The binder covers a surface of the CULT domain-containing protein from Cystobacterineae where strands bearing aromatic and other hydrophobic side chains meet loops carrying prolines and positively charged residues.

Target sequence: MNPSPWPRQPPGARWFKKDSPAAPAEATPARQAEDTTETREPETPLCCARCGHVITRERDRTTVNGRSTHTRVNPSGFVFHFGCFARAEGCLVAGPPTAEASWFPGFVWQYAMCAECKTHLGWAFHGESSFLGLVLDRLTAPN

The starting design is a helical minibinder of 65 residues: MSEEDLEIARRYFEHEGMGPNLTDEQVQSIADIIRPAWIKNWSKSPNTTPEERAVLAILERLAAQ

This is the structural model for those sequences.
Amino acid sequence: MNPSPWPRQPPGARWFKKDSPAAPAEATPARQAEDTTETREPETPLCCARCGHVITRERDRTTVNGRSTHTRVNPSGFVFHFGCFARAEGCLVAGPPTAEASWFPGFVWQYAMCAECKTHLGWAFHGESSFLGLVLDRLTAPN
Amino acid sequence: MSEEDLEIARRYFEHEGMGPNLTDEQVQSIADIIRPAWIKNWSKSPNTTPEERAVLAILERLAAQ
């Protein structure tokens, strides 16, 4: 007997991180995120956690609706903790822009992936301004 | 083209945050964009899980269509 190749939740798989508790109540990615871009050296790189490609830098961190980090739930019930960035040169932005399920009224979004390994990192939002929401546990920083 | 392969890829992409409501055309388009990089970077990594390898195999089959 062979169970489905998609069993209930093998540990460690990125595919299954979406079922991580909605509350590691203390696992706020904001533990390391500040609401100011001057908390860390501006040139500190933020890299793709899978492949190490430099995605963006601390100087590109920005605030949206008064916060540099947000926690939102998508229509499938998965919780994302992401930081806001004015630019992310290491991302490939792809897919048709859509307003469907946008967390930011007045903004359409596209997928943002690591330009090197194409891991999904977050979303590019376009409206009155443009910014990226990058899922913090898919990025890594030195220190 | 296998309908099951497209459905598995669609579910994976939606779980990653690329959905919802991806059409077959959108699934194929995403698959075509990511496949070369995943083959290059994921197929060689010891950290790639069996589940990720299954998705990679699906991406390769979708290219043969």

None of these binders was made or assayed, so every structure and binding outcome here is a prediction. Each variant is built from the current lead, the best design so far, and compared with it. The starting design, which has no reliably modelled position on the target, is the first lead.

## Variant 1: Y12A and W42K

Q: Could you tell me whether Y12A with W42K makes this a weaker binder?

A: Yes, it is predicted to be weaker. The pair removes aromatic side chains from the binder's first and second helices. Neither design settles into a clear position, so contacts cannot explain the loss, and neither mutation can be singled out.

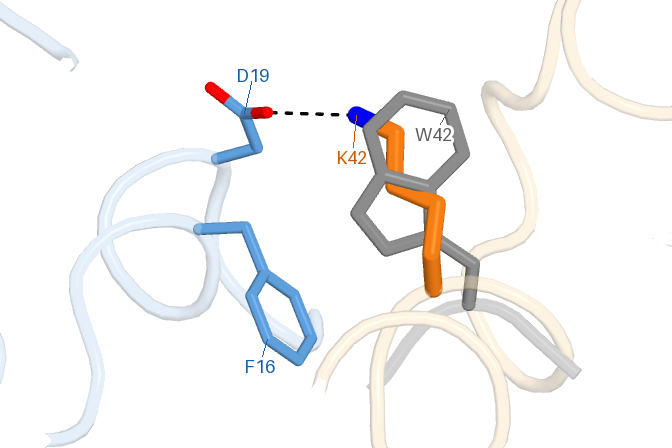
W42K with target Phe16 and Asp19, showing the old side chain in gray, the new one in orange and target residues in blue. Dashes in these pictures mark polar contacts in a single prediction; the discussion ignores those that don't recur across predictions.

## Variant 2: E52R

Q: What does E52R do to the interaction with the target?

A: It loosens the predicted interaction. The mutation turns a negative charge on the binder's third helix positive, which may suit this basic surface poorly, although there are no dependable contacts to confirm that. Glu52 stays.

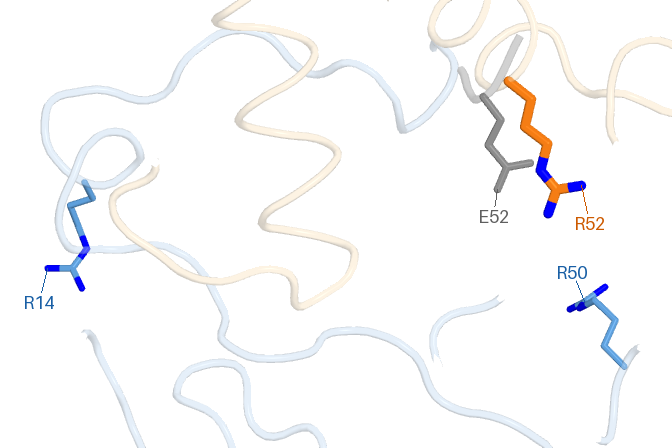
E52R with target Arg14 and Arg50.

## Variant 3: W38L

Q: Does W38L weaken or strengthen binding?

A: It weakens predicted binding. Leucine keeps this position on the binder's second helix hydrophobic but lacks tryptophan's broad ring and hydrogen-bond donor. With the binder's placement uncertain, either loss could matter. Trp38 stays.

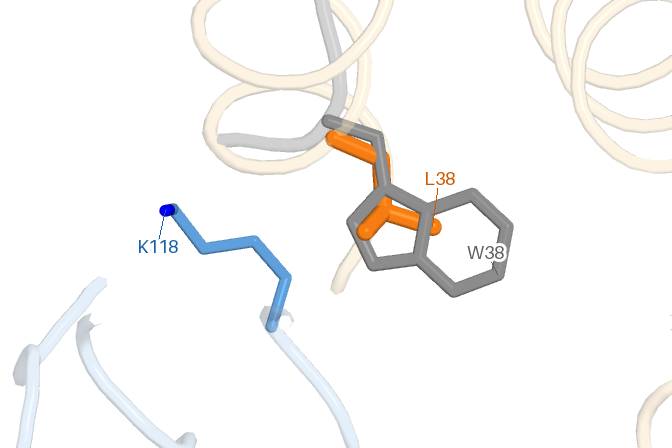
W38L with target Lys118.

## Variant 4: R11A

Q: Should I prioritize R11A when choosing which binders to make?

A: There is no particular reason to, as computed binding is about the same. Trimming this arginine from the first helix leaves the binder's placement unresolved, and the mutation is not carried forward.

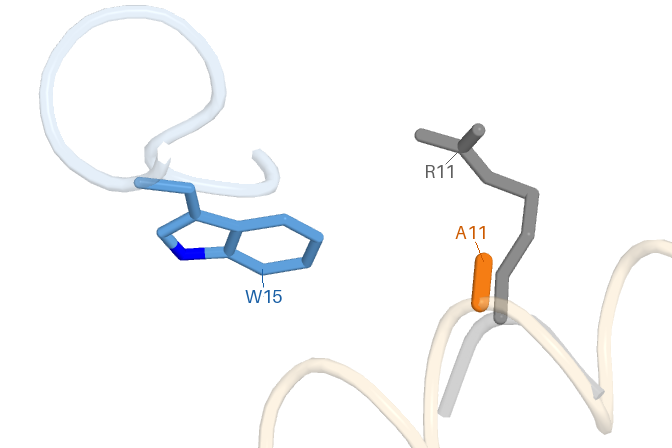
R11A with target Trp15.

## Variant 5: I34L

Q: Should I34L go into the affinity-maturation round?

A: No, it seems to undermine modelled binding. Leucine matches isoleucine in size but branches differently, so shape may matter at this second-helix position, though no trustworthy contacts show how. The starting design remains the current lead.

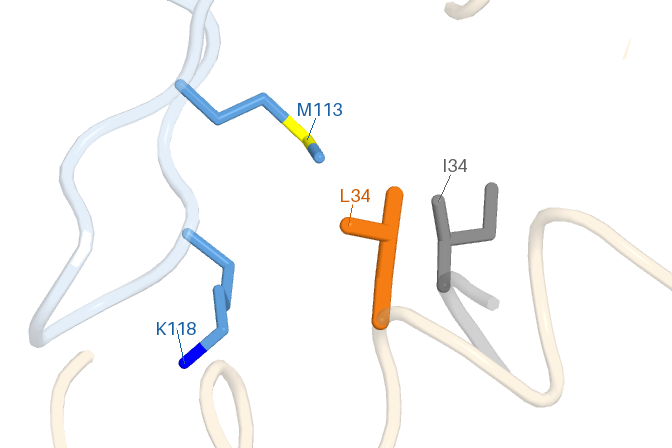
I34L with target Met113 and Lys118.

## Variant 6: I33F

Q: Might I33F make this a weaker binder?

A: No, it is in fact predicted to be stronger. The binder now takes a well-defined position, with Phe33 on its second helix resting against target Phe16, Leu92, Met113 and Lys118. The aromatic ring probably fills this largely hydrophobic patch better than the smaller isoleucine can. This variant becomes the current lead.

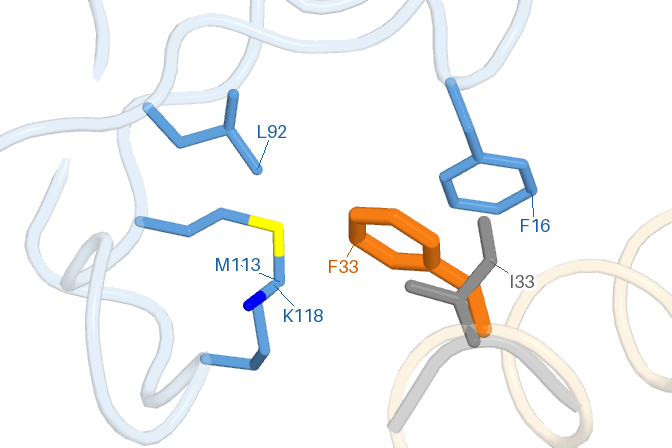
I33F with target Phe16, Leu92, Met113 and Lys118.

## Variant 7: R11A on the Phe33 lead

Q: What does R11A do to the interaction now that Phe33 is present?

A: It loosens the computed interaction. Binder Arg11 only grazes target Phe78, while alanine makes no lasting contact, and the binder shifts. So faint a contact hardly explains the loss by itself. The current lead is unchanged.

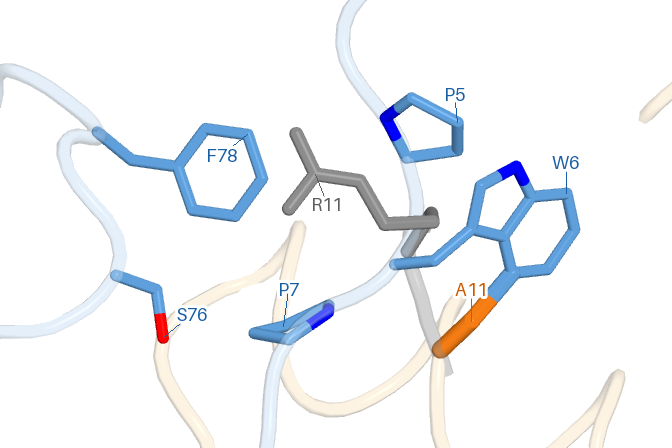
R11A with target Pro5, Trp6, Pro7, Ser76 and Phe78.

## Variant 8: A37G and N41S

Q: Do A37G and N41S together weaken or strengthen binding?

A: They weaken it in the prediction. On the binder's second helix, Ala37 sits against target Cys117 and Lys118, and Asn41 against Cys117. Their smaller replacements merely brush the target around Cys117.

The binder moves, and its Lys40 gains a salt bridge to target Glu116, but its Gly17, Met18 and Trp38 lose hydrogen bonds to target Trp123, Tyr111 and Lys118, respectively. Looser packing or glycine's tendency to destabilize helices could be responsible. The two mutations cannot be separated here, and neither is kept.

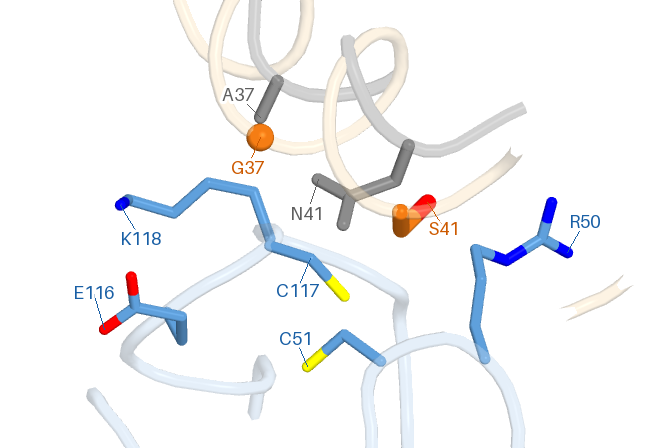
A37G and N41S with target Arg50, Cys51, Glu116, Cys117 and Lys118.

## Variant 9: E16S

Q: Does E16S deserve priority among the binders to make?

A: No, predicted binding falls sharply. Glu16, on the binder's first helix, forms a salt bridge with target Arg138 and hydrogen-bonds through its backbone to His120 and Arg138. With serine, the binder has no clear placement. A short, neutral side chain cannot replace the charge pair, which likely helps anchor this helix.

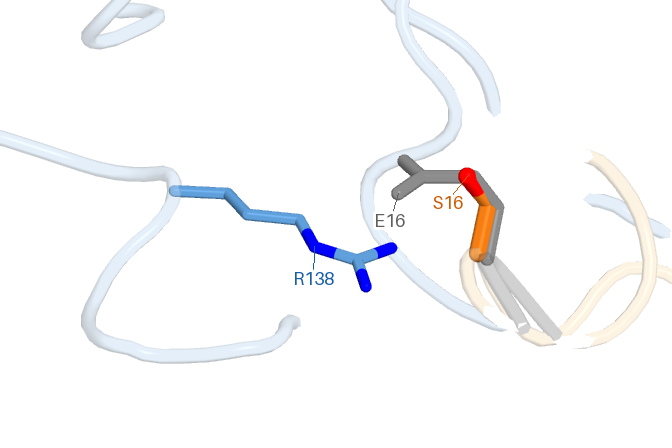
E16S with target Arg138.

## Variant 10: E14S

Q: Does E14S belong in the affinity-maturation round?

A: No, it is expected to undermine binding severely. The backbone of binder Glu14 hydrogen-bonds to target Asn74, and after the mutation the complex is no longer well defined. Serine has the same backbone atoms, so that contact does not explain the result. Its lower helix propensity might disturb the first helix.

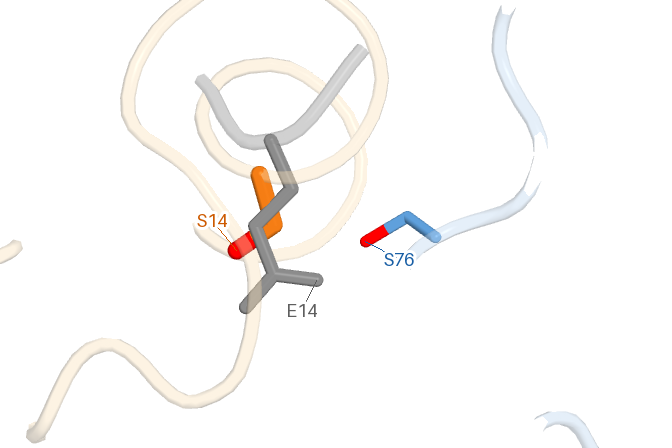
E14S with target Ser76.

## Variant 11: R11A and N41T

Q: Would you expect R11A with N41T to give a weaker binder?

A: No, the prediction is for a far stronger one. Binder Ala11 gives up the light touch on target Phe78, while Thr41 lies against target Cys117, as asparagine does. The binder repositions so that its Trp42 hydrogen-bonds to the Cys117 backbone and meets target Thr119, while its Trp38 stops leaning on target Lys118.

Since R11A alone lowers predicted binding in this same lead, the gain points to Thr41, at least alongside Ala11. Its branched side chain may seat the helix more snugly. Both mutations enter the current lead.

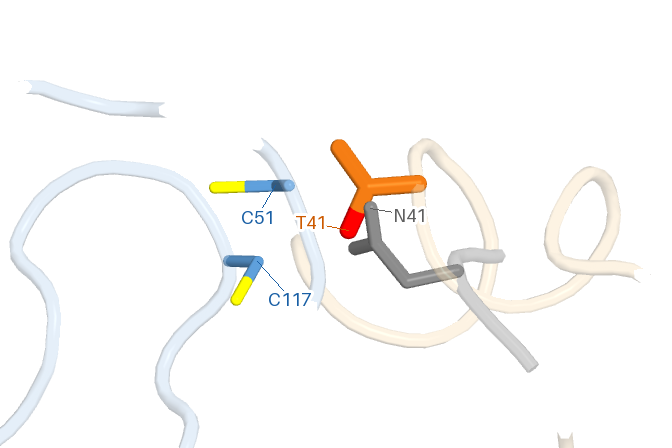
N41T with target Cys51 and Cys117.

## Variant 12: T48L

Q: How does T48L affect the interaction?

A: Not notably, as the predicted interaction holds. Either residue in this binder loop only skims target Arg50. A shift brings binder Ile30, Trp38 and Thr41 against target Trp6, Lys118 and Arg50, respectively, but costs binder Trp42 its hold on Cys117 and Thr119. These changes may cancel out, and Thr48 stays.

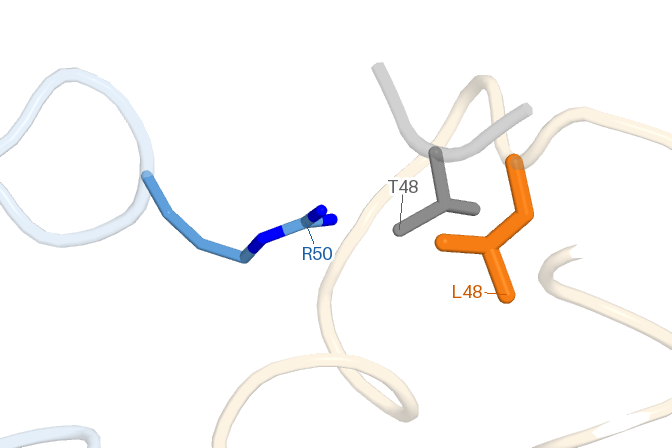
T48L with target Arg50.

## Variant 13: T23Y

Q: Does T23Y strengthen or weaken binding?

A: It greatly weakens modelled binding. Binder Thr23, in the loop before the second helix, has only a glancing contact with target Arg14, yet tyrosine leaves the binder without a settled position. That contact explains little. Threonine often caps the start of a helix, so the cost may lie in the binder's own fold. Thr23 is retained.

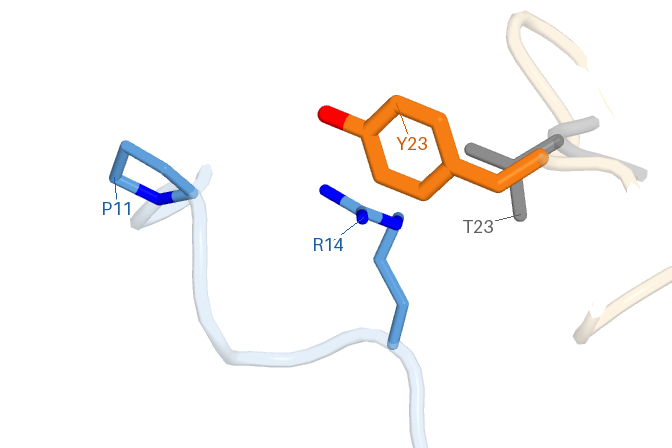
T23Y with target Pro11 and Arg14.

## Variant 14: E16L and E25D

Q: Should I prioritize a binder carrying E16L and E25D?

A: No, computed binding drops steeply. Binder Leu16 keeps the backbone hydrogen bonds to target His120 and Arg138 and presses against His120, but the salt bridge is gone. Position 25, on the second helix, makes no persistent contact with either side chain. As the binder shifts, its Trp38 takes over from Trp42 in bonding to the target's Cys117 backbone and also meets Lys118.

E25D may contribute, but the similar result with E16S suggests that position 16 needs its negative charge.

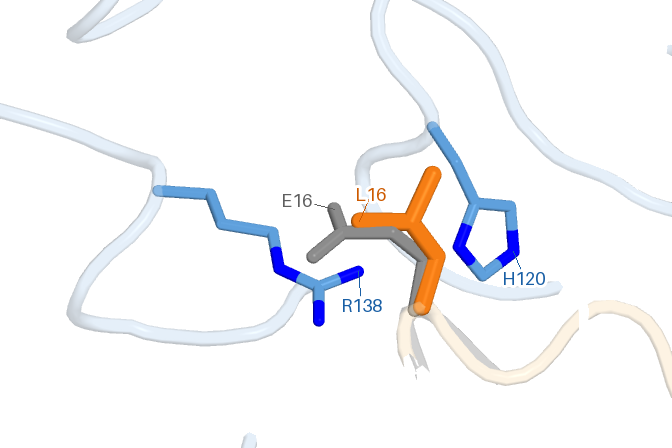
E16L with target His120 and Arg138.

## Variant 15: F33W

Q: Should F33W be included in affinity maturation?

A: No, it appears to damage predicted binding badly. In the current lead, Phe33 nestles among target Leu92, Ala94, Met113 and Lys118. With tryptophan, the binder cannot be placed reliably. The patch seems selective for size and shape, with isoleucine probably too small and tryptophan too bulky.

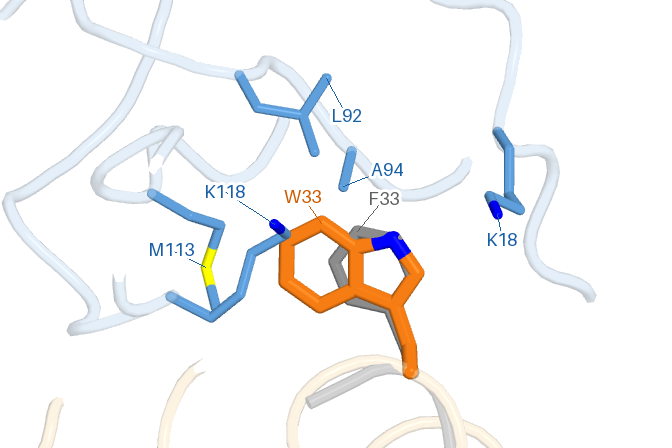
F33W with target Lys18, Leu92, Ala94, Met113 and Lys118.

## Variant 16: W42R

Q: Can you tell me if W42R makes the binder weaker?

A: It is actually predicted to bind more strongly. Trp42, on the binder's second helix, lies against target Arg50 and Thr119 and hydrogen-bonds to the Cys117 backbone. Arginine keeps that bond and the Arg50 packing, and adds a hydrogen bond to Thr119. The binder also shifts, letting its Thr48 hydrogen-bond to Arg50.

These polar contacts apparently outweigh having like charges close together. Lysine here accompanies a predicted loss, but together with Y12A and on the starting design, so it is not a clean comparison. W42R joins the current lead.

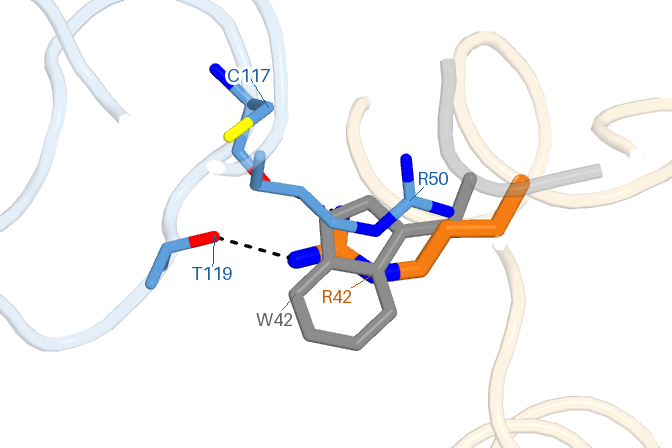
W42R with target Arg50, Cys117 and Thr119.

## Variant 17: G19E

Q: What does G19E do to the interaction?

A: It loosens the modelled interaction a great deal. Binder Gly19, in the loop after the first helix, lightly touches target Tyr111. Glutamate instead rests on target Trp109, the binder moves, and its Met18 loses a backbone hydrogen bond to Tyr111. Glycine probably allows a loop shape that glutamate adopts less easily. The mutation is dropped.

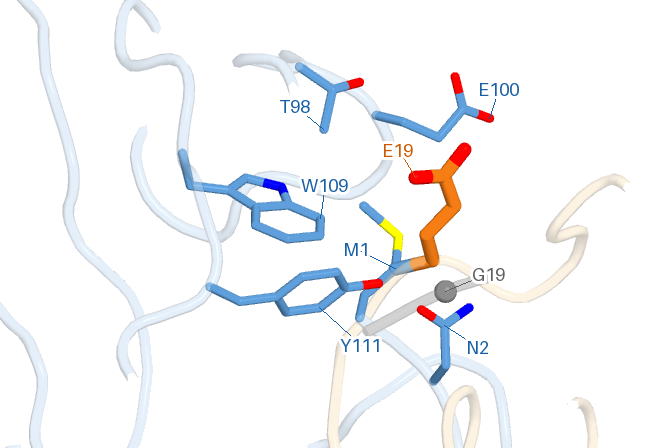
G19E with target Thr98, Glu100, Trp109 and Tyr111.

## What the target wants

The best design overall is variant 16, which carries R11A, I33F, N41T and W42R and is predicted to bind far better than the starting design, with a well-defined interface.

Final sequence: MSEEDLEIARAYFEHEGMGPNLTDEQVQSIADFIRPAWIKTRSKSPNTTPEERAVLAILERLAAQ

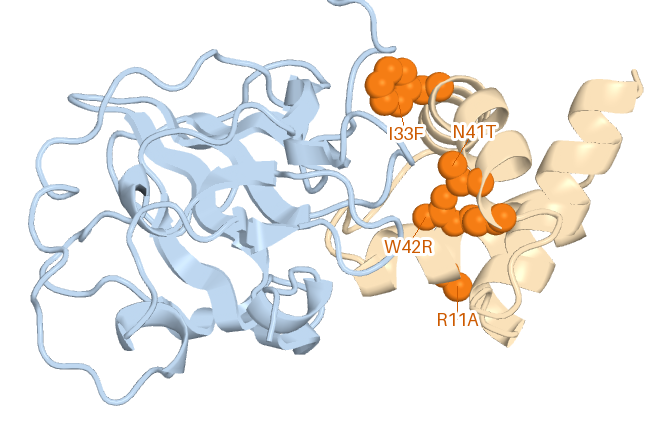
The final complex, with the target in pale blue, the binder in pale orange and side chains that differ from the start as orange spheres.

The predictions favor a second helix with closely fitted hydrophobic side chains. Phenylalanine at binder position 33 sits among target Trp6, Leu92, Ala94, Met113 and Lys118. Binder Ile34, Ala37 and Thr41 cover target Cys117 and Lys118, and Trp38 hydrogen-bonds to the Lys118 backbone. Earlier in that helix, Glu25, Gln26, Ser29 and Ile30 meet the target's N-terminal loop.

Around this core, the predictions favor specific polar partners. Binder position 16 prefers glutamate, opposite target Arg138, and position 42 does best with arginine, which hydrogen-bonds to target Cys117 and Thr119. Binder Thr48 and Glu52 offer target Arg50 a hydrogen bond and a salt bridge. The backbone of binder Gly17 and Met18 bonds to target Trp123 and Tyr111, probably helped by glycine at position 19.

The predictions argue against removing the binder's charge at position 16, reversing it at 52, using isoleucine or tryptophan at 33, placing leucine at 34 or 38, or shrinking 37 and 41 together. They also favor keeping Glu14, Gly19 and Thr23, which offer the target little side-chain contact but may hold the binder in the shape this surface requires.